User: How can a small protein grip a site where exposed aromatic rings lie among positively charged side chains? That is the problem posed by this patch of procollagen-proline 3-dioxygenase from Gammaproteobacteria.

The target sequence is: MSQTDADNATTLLDSELPYRMLAENFLSPQESAQLLEFADEHSIVGDGYHGNPHPHTPHETFAGYSLDGRQGNTTVAGHLLTLEVMNRARLMVKKHFRLPFLWLEYGHLVVREATGAGAEAEAEEYSHPWHYDNQAGSIKYRSHTAILYLNDGFEGGLTRFKETDFGPFREFTPEAGKLVAFSVAENAHAVSKLRSGRRYVLNMWFSTHWKRWRNNRKIFRPL

The starting minibinder, 64 residues long, is: MKIKKFKSREDVYKYLKERYPKVTKKEVNDYLDFVKEIKDGEAKDFLSESGFSEEEIKELIKNI

Computed backbone of the complex, before any changes:
């Protein structure tokens, strides 16, 4: 069987709104496995949250590996694969949303593990409450976000998008190698409570603003 | 000899607007101001990473 099947594995699906992109099979199973192994080996508890293992809820442990151009593991195969994957996602998002420019501002491999039990843990609705990715001054230039699922089989941890302020939300089911991308200004989103298992995600934040080109260049330098 | 594509900033705006209908003149001018403010080597890299072809980059640097 030719390499053509692997080259055409990515399937773009029309979003239900013009502000979202959904791509199935964005990663091969081998790429997903390599990134999972890399995340297990190199993630740091509380990474990105000053070492806090519970930045959003006491009922899960948060670990991560920041891709901001300051990491020292630039020759490790898993790091290089992560950079290649983020650039692949950047180009796909740029093309899908018809953007003249798109720069990676920051990437974050994230591992969440459910740890809580009992009535308080069961009553929680969100691992990460409703927010916009550009709602603070330090992140005001973020124009697009991509979320890449590295695994599935965990319970909960679903990405939700508001359809209205008080109405229903749309939920996207995790699937290994699935990429969900969206325009930040139009998409308040949340992560439903992770009930069991481990959730591995590569988060990517992009900007159309020229001030973020140097971030992009710094992060991708090892390539 | 091919017709030069980018003789002015208005040409760059028209080129980008045709492909990206929501782009504004302000955004294009801010982008091009940045190109003029950075060093020549960085400007080539920036334009290439933005998706301009080698021929387009040569014209932009020369005329804009």
């Amino acid at each position: 069987m030719s390499q053509t099947d692997a080259d055409n594995a990515t399937t773009l699906l029309d979003s239900e709104l013009p502000y979202r992109m959904l791509a199935e099979n964005f990663l091969s199973p081998q790429e997903s496995a390599q990134l999972l192994e890399f995340a297990d080996e190199h993630s740091i508890v509380g990474d990105g949250y000053h070492g806090n293992p519970h930045p959003h809820t006491p009922h899960e442990t948060f670990a991560g590996y920041s891709l901001d151009g300051r990491q020292g593991n630039t020759t490790v195969a898993g790091h290089l694969l992560t950079l290649e994957v983020m650039n692949r996602a950047r180009l796909m998002v740029k093309k899908h949303f018809r953007l003249p420019f798109l720069w990676l501002e920051y990437g974050h491999l994230v591992v969440r593990e459910a740890t809580g039990a009992g009535a308080e843990a069961e009553a929680e609705e969100y691992s990460h409450p409703w927010h916009y990715d550009n709602q603070a001054g330090s992140i005001k230039y973020r124009s697009h976000t991509a979320i890449l699922y590295l695994n599935d089989g965990f319970e909960g941890g679903l990405t939700r998008f508001k359809e209205t302020d008080f109405g229903p939300f749309r939920e996207f089911t995790p699937e290994a190698g699935k990429l969900v991308a969206f325009s930040v200004a139009e998409n308040a989103h949340a992560v439903s409570k992770l009930r069991s298992g481990r959730r591995y995600v590569l988060n990517m934040w992009f900007s159309t603003h020229w001030k973020r080109w140097r971030n992009n260049r710094k992060i991708f330098r090892p390539l | 000899m091919k017709i030069k594509k980018f003789k002015s900033r208005e040409d760059v705006y028209k080129y980008l607007k045709e492909r990206y209908p929501k782009v504004t003149k302000k955004e294009v001018n801010d982008y091009l101001d940045f190109v003029k403010e950075i060093k020549d080597g960085e400007a080539k890299d920036f334009l290439s990473e933005s998706g301009f072809s080698e021929e387009e980059i040569k014209e932009l640097i020369k005329n804009i």

Reply: In general, rings favor nonpolar cover, while charges need water or polar partners. All structures and outcomes here are computed rather than measured, with each effect judged by comparing predicted interfaces.

User: Call the best design so far the parent. Does the binder's Y31W variant retain, exceed, or fall short of the parent's binding?

Reply: It is predicted to roughly retain it, and the parent stays. Tyr31, in the binder's second helix, rests against target Phe101. Tryptophan does the same, so the larger ring appears to add little.

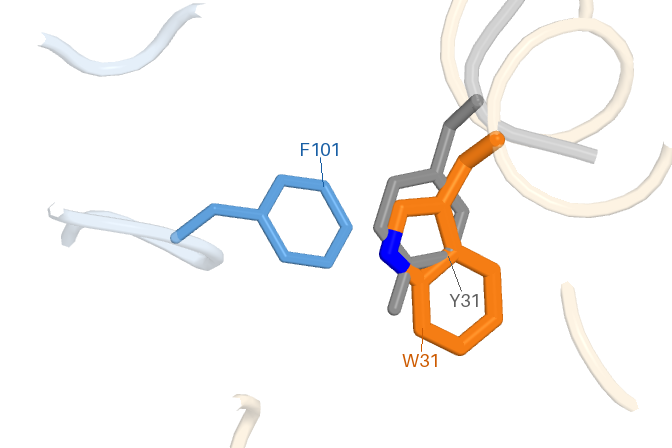
Y31W beside target Phe101, with the old side chain gray, the new one orange and target residues blue. Dashes in these pictures mark polar contacts in a single prediction; the text goes by what most predictions agree on, which may be fewer bonds.

User: Does E42K improve binding, or is it a liability?

Reply: It's a predicted liability. Binder Glu42, in the third helix, lies against target Trp213 and forms a salt bridge with target Arg214. The variant cannot be placed reliably, plausibly because lysine turns that attraction into repulsion.

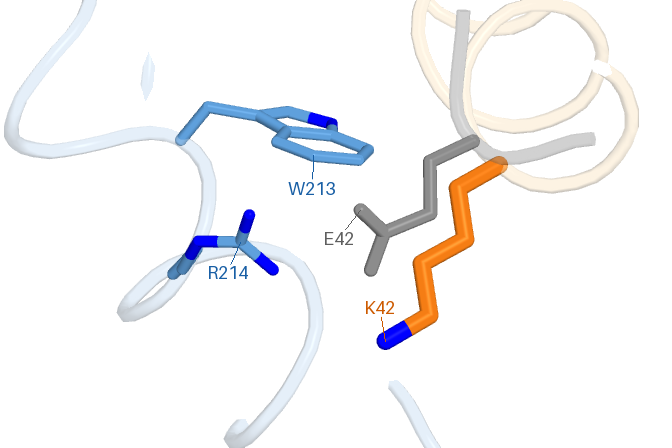
E42K overlaid on the parent's pose, with target Trp213 and Arg214.

User: Is binding gained or reduced with R19E and E42Q together?

Reply: Reduced, in the prediction, and the binding geometry becomes uncertain. Arg19, in the binder's first helix, has a backbone hydrogen bond with target Arg98 in the parent. Glutamate reverses its charge, while Gln42 lacks the charge for the bridge to target Arg214. Either could be responsible.

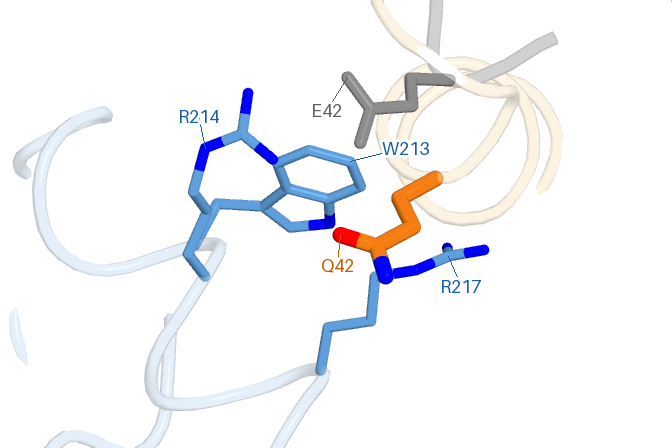
E42Q overlaid on the parent's pose, with target Trp213, Arg214 and Arg217.

User: Does L16F match, beat, or trail the parent?

Reply: It about matches the parent's predicted binding and is not kept. Leu16, in the binder's first helix, only grazes target Pro100 and Phe101. Phenylalanine packs against both, and binder Glu49 settles against target Trp213, yet the added contact brings no clear benefit.

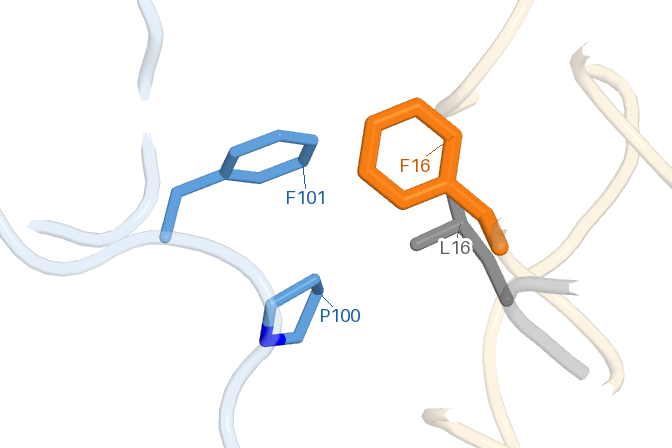
L16F beside target Pro100 and Phe101.

User: Do V23L, F34R and E49H together help or hurt?

Reply: They hurt predicted binding, leaving no dependable pose. In the parent, loop residue Val23 brushes target Pro100, and second-helix Phe34 covers target Trp210 and Trp213. Third-helix Glu49 meets target Trp103 and hydrogen-bonds to Trp213. Arginine may suit this aromatic, positive patch poorly, but its effect is not isolated.

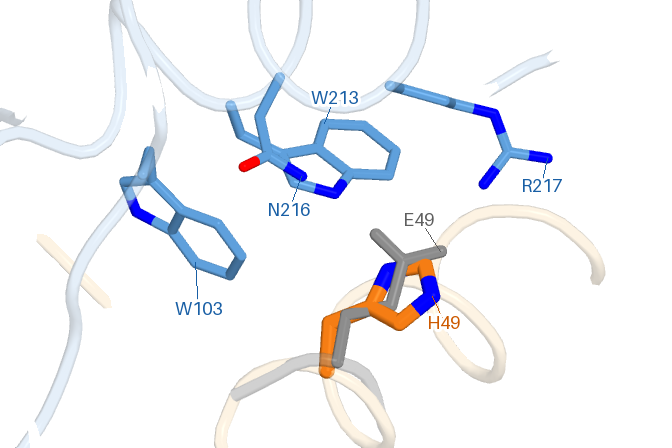
E49H overlaid on the parent's pose, with target Trp103, Trp213, Asn216 and Arg217.

User: Is binding gained or reduced with E49Y alone?

Reply: Predicted binding is reduced, and the placement is unclear. Tyrosine may be too bulky to reproduce the glutamate's fit against target Trp103 and its hydrogen bond to Trp213. It also removes a negative charge near target Arg217.

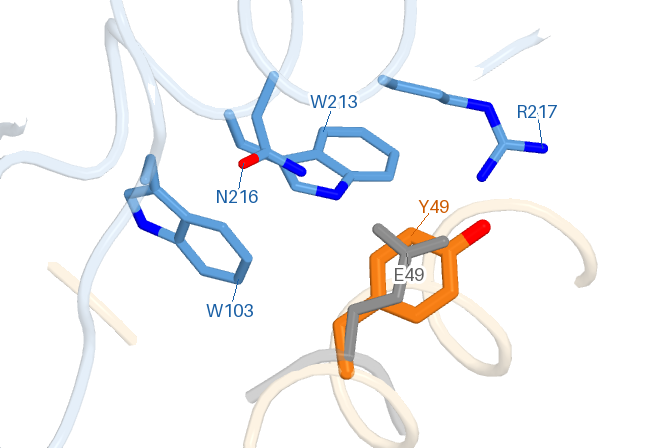
E49Y overlaid on the parent's pose, with target Trp103, Trp213, Asn216 and Arg217.

User: Does K5D with D30E retain, exceed, or fall short of the parent's binding?

Reply: It is predicted to exceed it, and becomes the parent. Binder loop position 5 has no stable target contact before or after. In the second helix, Asp30 skims target Trp210, and the longer Glu30 also skims His209. Such light contacts hardly explain the gain, though a more negative binder may suit this positive site.

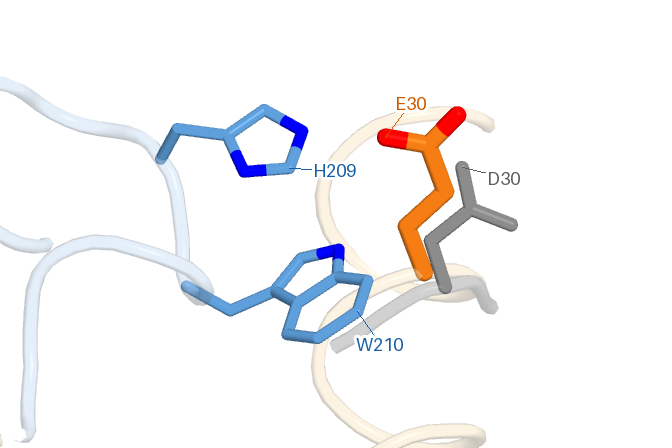
D30E beside target His209 and Trp210.

User: Is the combination of E30M, F34M and E49L an improvement or a liability?

Reply: A large predicted liability, with no trustworthy pose. The binder loses the Phe34 ring and two acids, including Glu49, which in this parent also forms a salt bridge with target Arg217. Leucine cannot make that residue's polar bonds, though all three mutations may contribute.

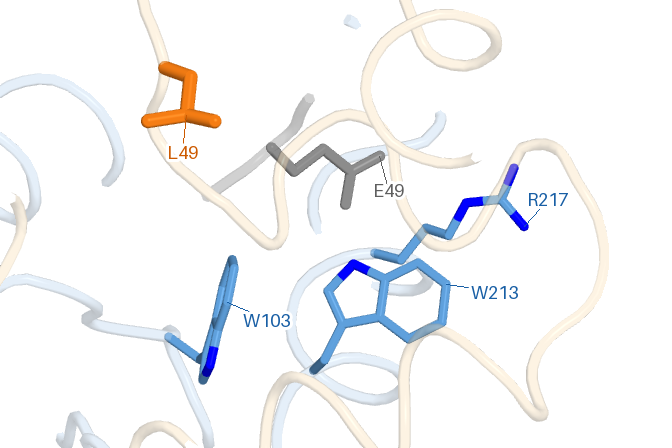
E49L overlaid on the parent's pose, with target Trp103, Trp213 and Arg217.

User: Does binding rise or fall with R19H?

Reply: It is predicted to fall sharply. Binder Arg19 makes only glancing contact with target Arg98 in this parent, and the variant has no reliable placement. The contacts do not explain so large a loss.

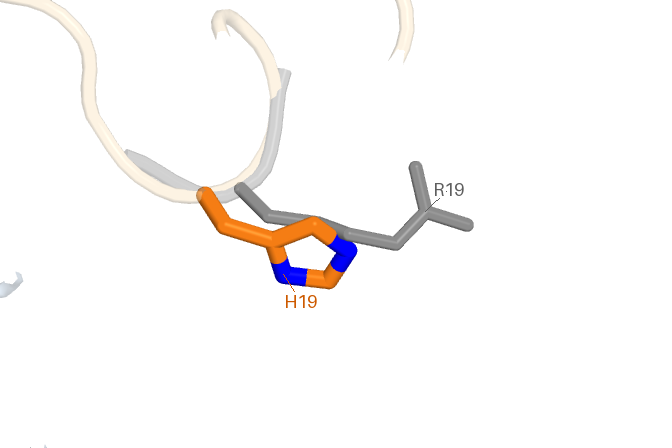
R19H overlaid on the parent's pose, with no target residue close enough to draw.

User: How does a variant with Y20N, Y31L and F46S compare with the parent?

Reply: Its predicted binding falls far short, and its pose is unresolved. The parent's loop residue Tyr20 lies across target Arg98, Leu99 and Pro100. Its Tyr31 now touches target Phe101 and Trp210 and hydrogen-bonds to Trp103 and the Thr208 backbone. Its third-helix Phe46 contacts target Trp103 and Trp213. Removing three rings together probably strips away too much packing.

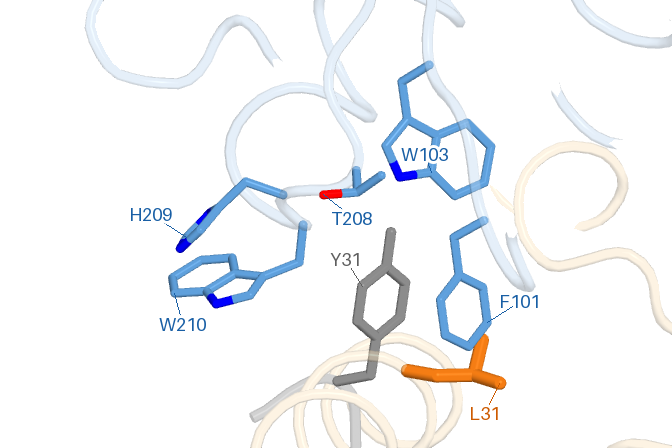
Y31L overlaid on the parent's pose, with target Phe101, Trp103, Thr208 and Trp210.

User: Does F34V with E42W improve binding or impair it?

Reply: It greatly impairs predicted binding, and no convincing pose emerges. Valine offers less cover than phenylalanine for target Trp210 and Trp213, while tryptophan cannot form the salt bridge to target Arg214. Either loss could matter.

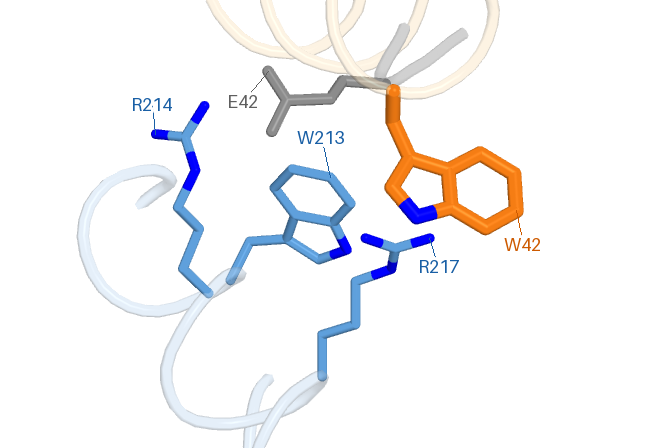
E42W overlaid on the parent's pose, with target Trp213, Arg214 and Arg217.

User: Is binding gained or reduced with Y20F, E30D and F46I?

Reply: Greatly reduced, by prediction, with the placement in doubt. The binder loses the Tyr20 hydroxyl, returns to Asp30, and trades the ring against target Trp103 and Trp213 for a branched side chain. The mutations look mild, but their effects cannot be separated.

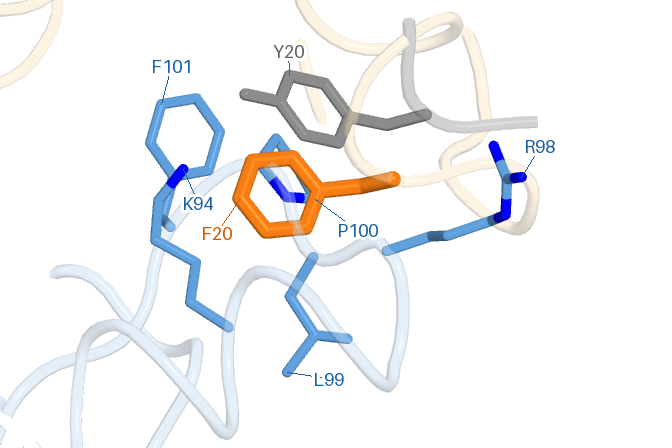
Y20F overlaid on the parent's pose, with target residues including Arg98, Leu99 and Pro100.

User: Does I38W equal, surpass, or fall below the parent?

Reply: Its computed binding falls far below. Ile38, in the binder's second helix, just reaches target Trp213 and Arg214. Tryptophan might crowd them, although the variant's pose is too uncertain to tell.

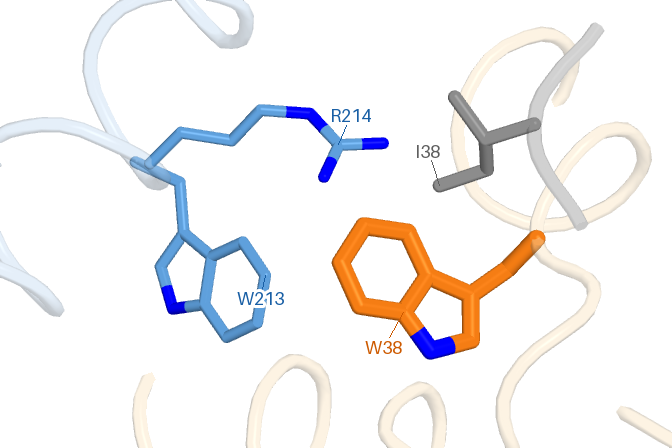
I38W beside target Trp213 and Arg214.

User: Does K22R improve binding, or is it a liability?

Reply: It improves predicted binding and is carried forward. Binder loop residue Lys22 has no lasting target contact, whereas arginine forms a salt bridge with target Glu186, perhaps through its longer reach. Binder Glu49 also gains packing against target Arg217.

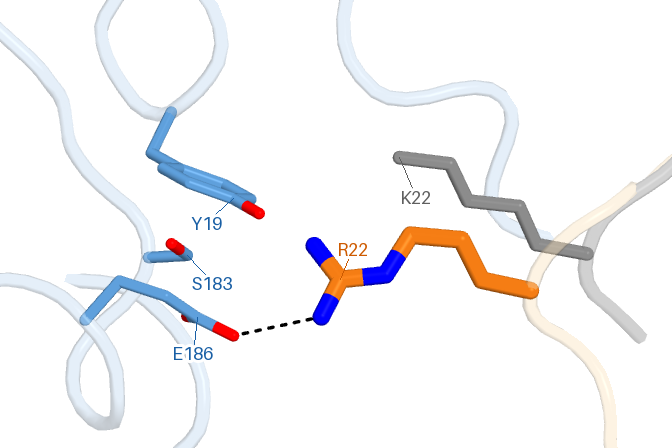
K22R beside target Tyr19, Ser183 and Glu186.

User: Is binding gained or reduced with E49D?

Reply: Gained, according to the prediction, making this the parent. Aspartate keeps the contact with target Trp103, the hydrogen bond to Trp213 and the salt bridge to Arg217, though it no longer packs against that arginine. Binder Val23, Phe34 and Asp45 gain contacts with target Pro100, Arg214 and Trp213, respectively, while binder Ser50 and Phe52 release target Lys94 and Phe101. The shorter acid may let the helix seat better.

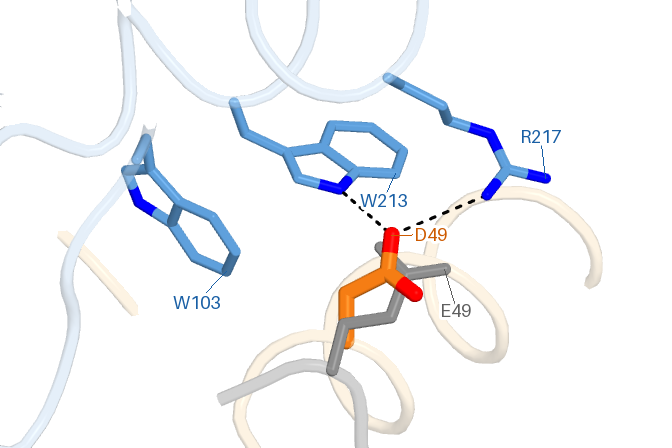
E49D beside target Trp103, Trp213 and Arg217.

User: Does a variant with Y31S, K39G and S53T retain, exceed, or fall short of the parent's binding?

Reply: It is predicted to exceed it, and all three mutations are kept. Binder Ser31 still touches target Phe101 but gives up the tyrosine's hydrogen bonds and its contact with target Trp210. Binder loop positions 39 and 53 have no persistent target contact either way.

Elsewhere, binder Phe46 and Phe52 gain packing against target Phe101, and binder Ser50 regains its backbone hydrogen bond with target Lys94. Binder Val23, Phe34 and Glu42 lose packing against target Pro100, Arg214 and Trp213, respectively. A smaller residue at 31 may let other rings close in, but no single mutation can take the credit.

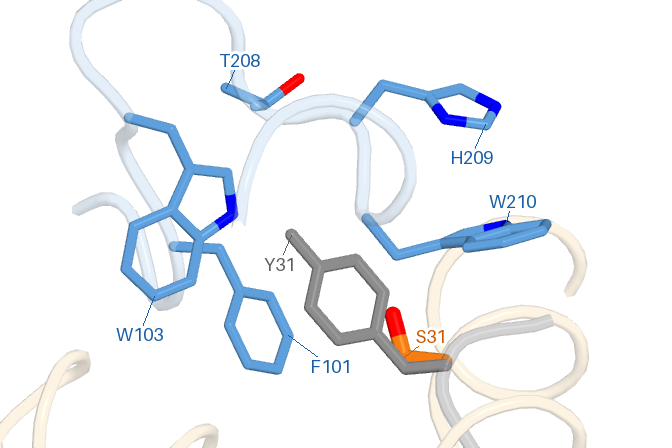
Y31S beside target Phe101, Trp103, Thr208, His209 and Trp210.

User: Which design is best overall?

Reply: That last variant, whose predicted binding is far better than the starting design's, with a confidently modelled interface. It carries K5D, K22R, D30E, Y31S, K39G, E49D and S53T.

Its sequence is: MKIKDFKSREDVYKYLKERYPRVTKKEVNESLDFVKEIGDGEAKDFLSDSGFTEEEIKELIKNI

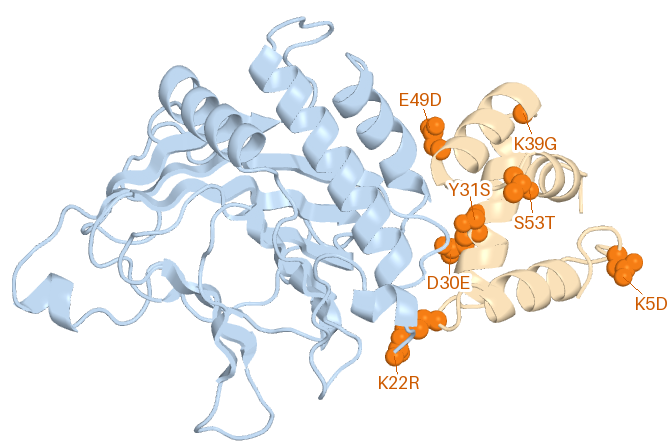
The final complex, with the target pale blue, the binder pale orange and side chains that differ from the start as orange spheres.

User: What does this target want from a binder?

Reply: The predictions favor aromatic packing bordered by acids. Binder Tyr20 covers the target loop from Arg98 to Pro100, binder Phe34 covers target Trp210 and Trp213, and binder Phe46 reaches both tryptophans plus target Phe101 and Trp103. Every variant replacing these binder residues fares worse, although each includes other mutations.

On the binder's third helix, the favored acids are Glu42, facing target Arg214, and Asp45 and Asp49, facing target Arg217. At 49, aspartate is preferred to glutamate. Arginine is favored at binder positions 19 and 22, although the bridge to target Glu186 is not among the final contacts. Position 31 can be small, at least alongside Gly39 and Thr53.

The predictions argue against lysine at binder position 42, histidine at 19, tryptophan at 38 and tyrosine at 49, and they show no clear reward for extra bulk at 16 or 31.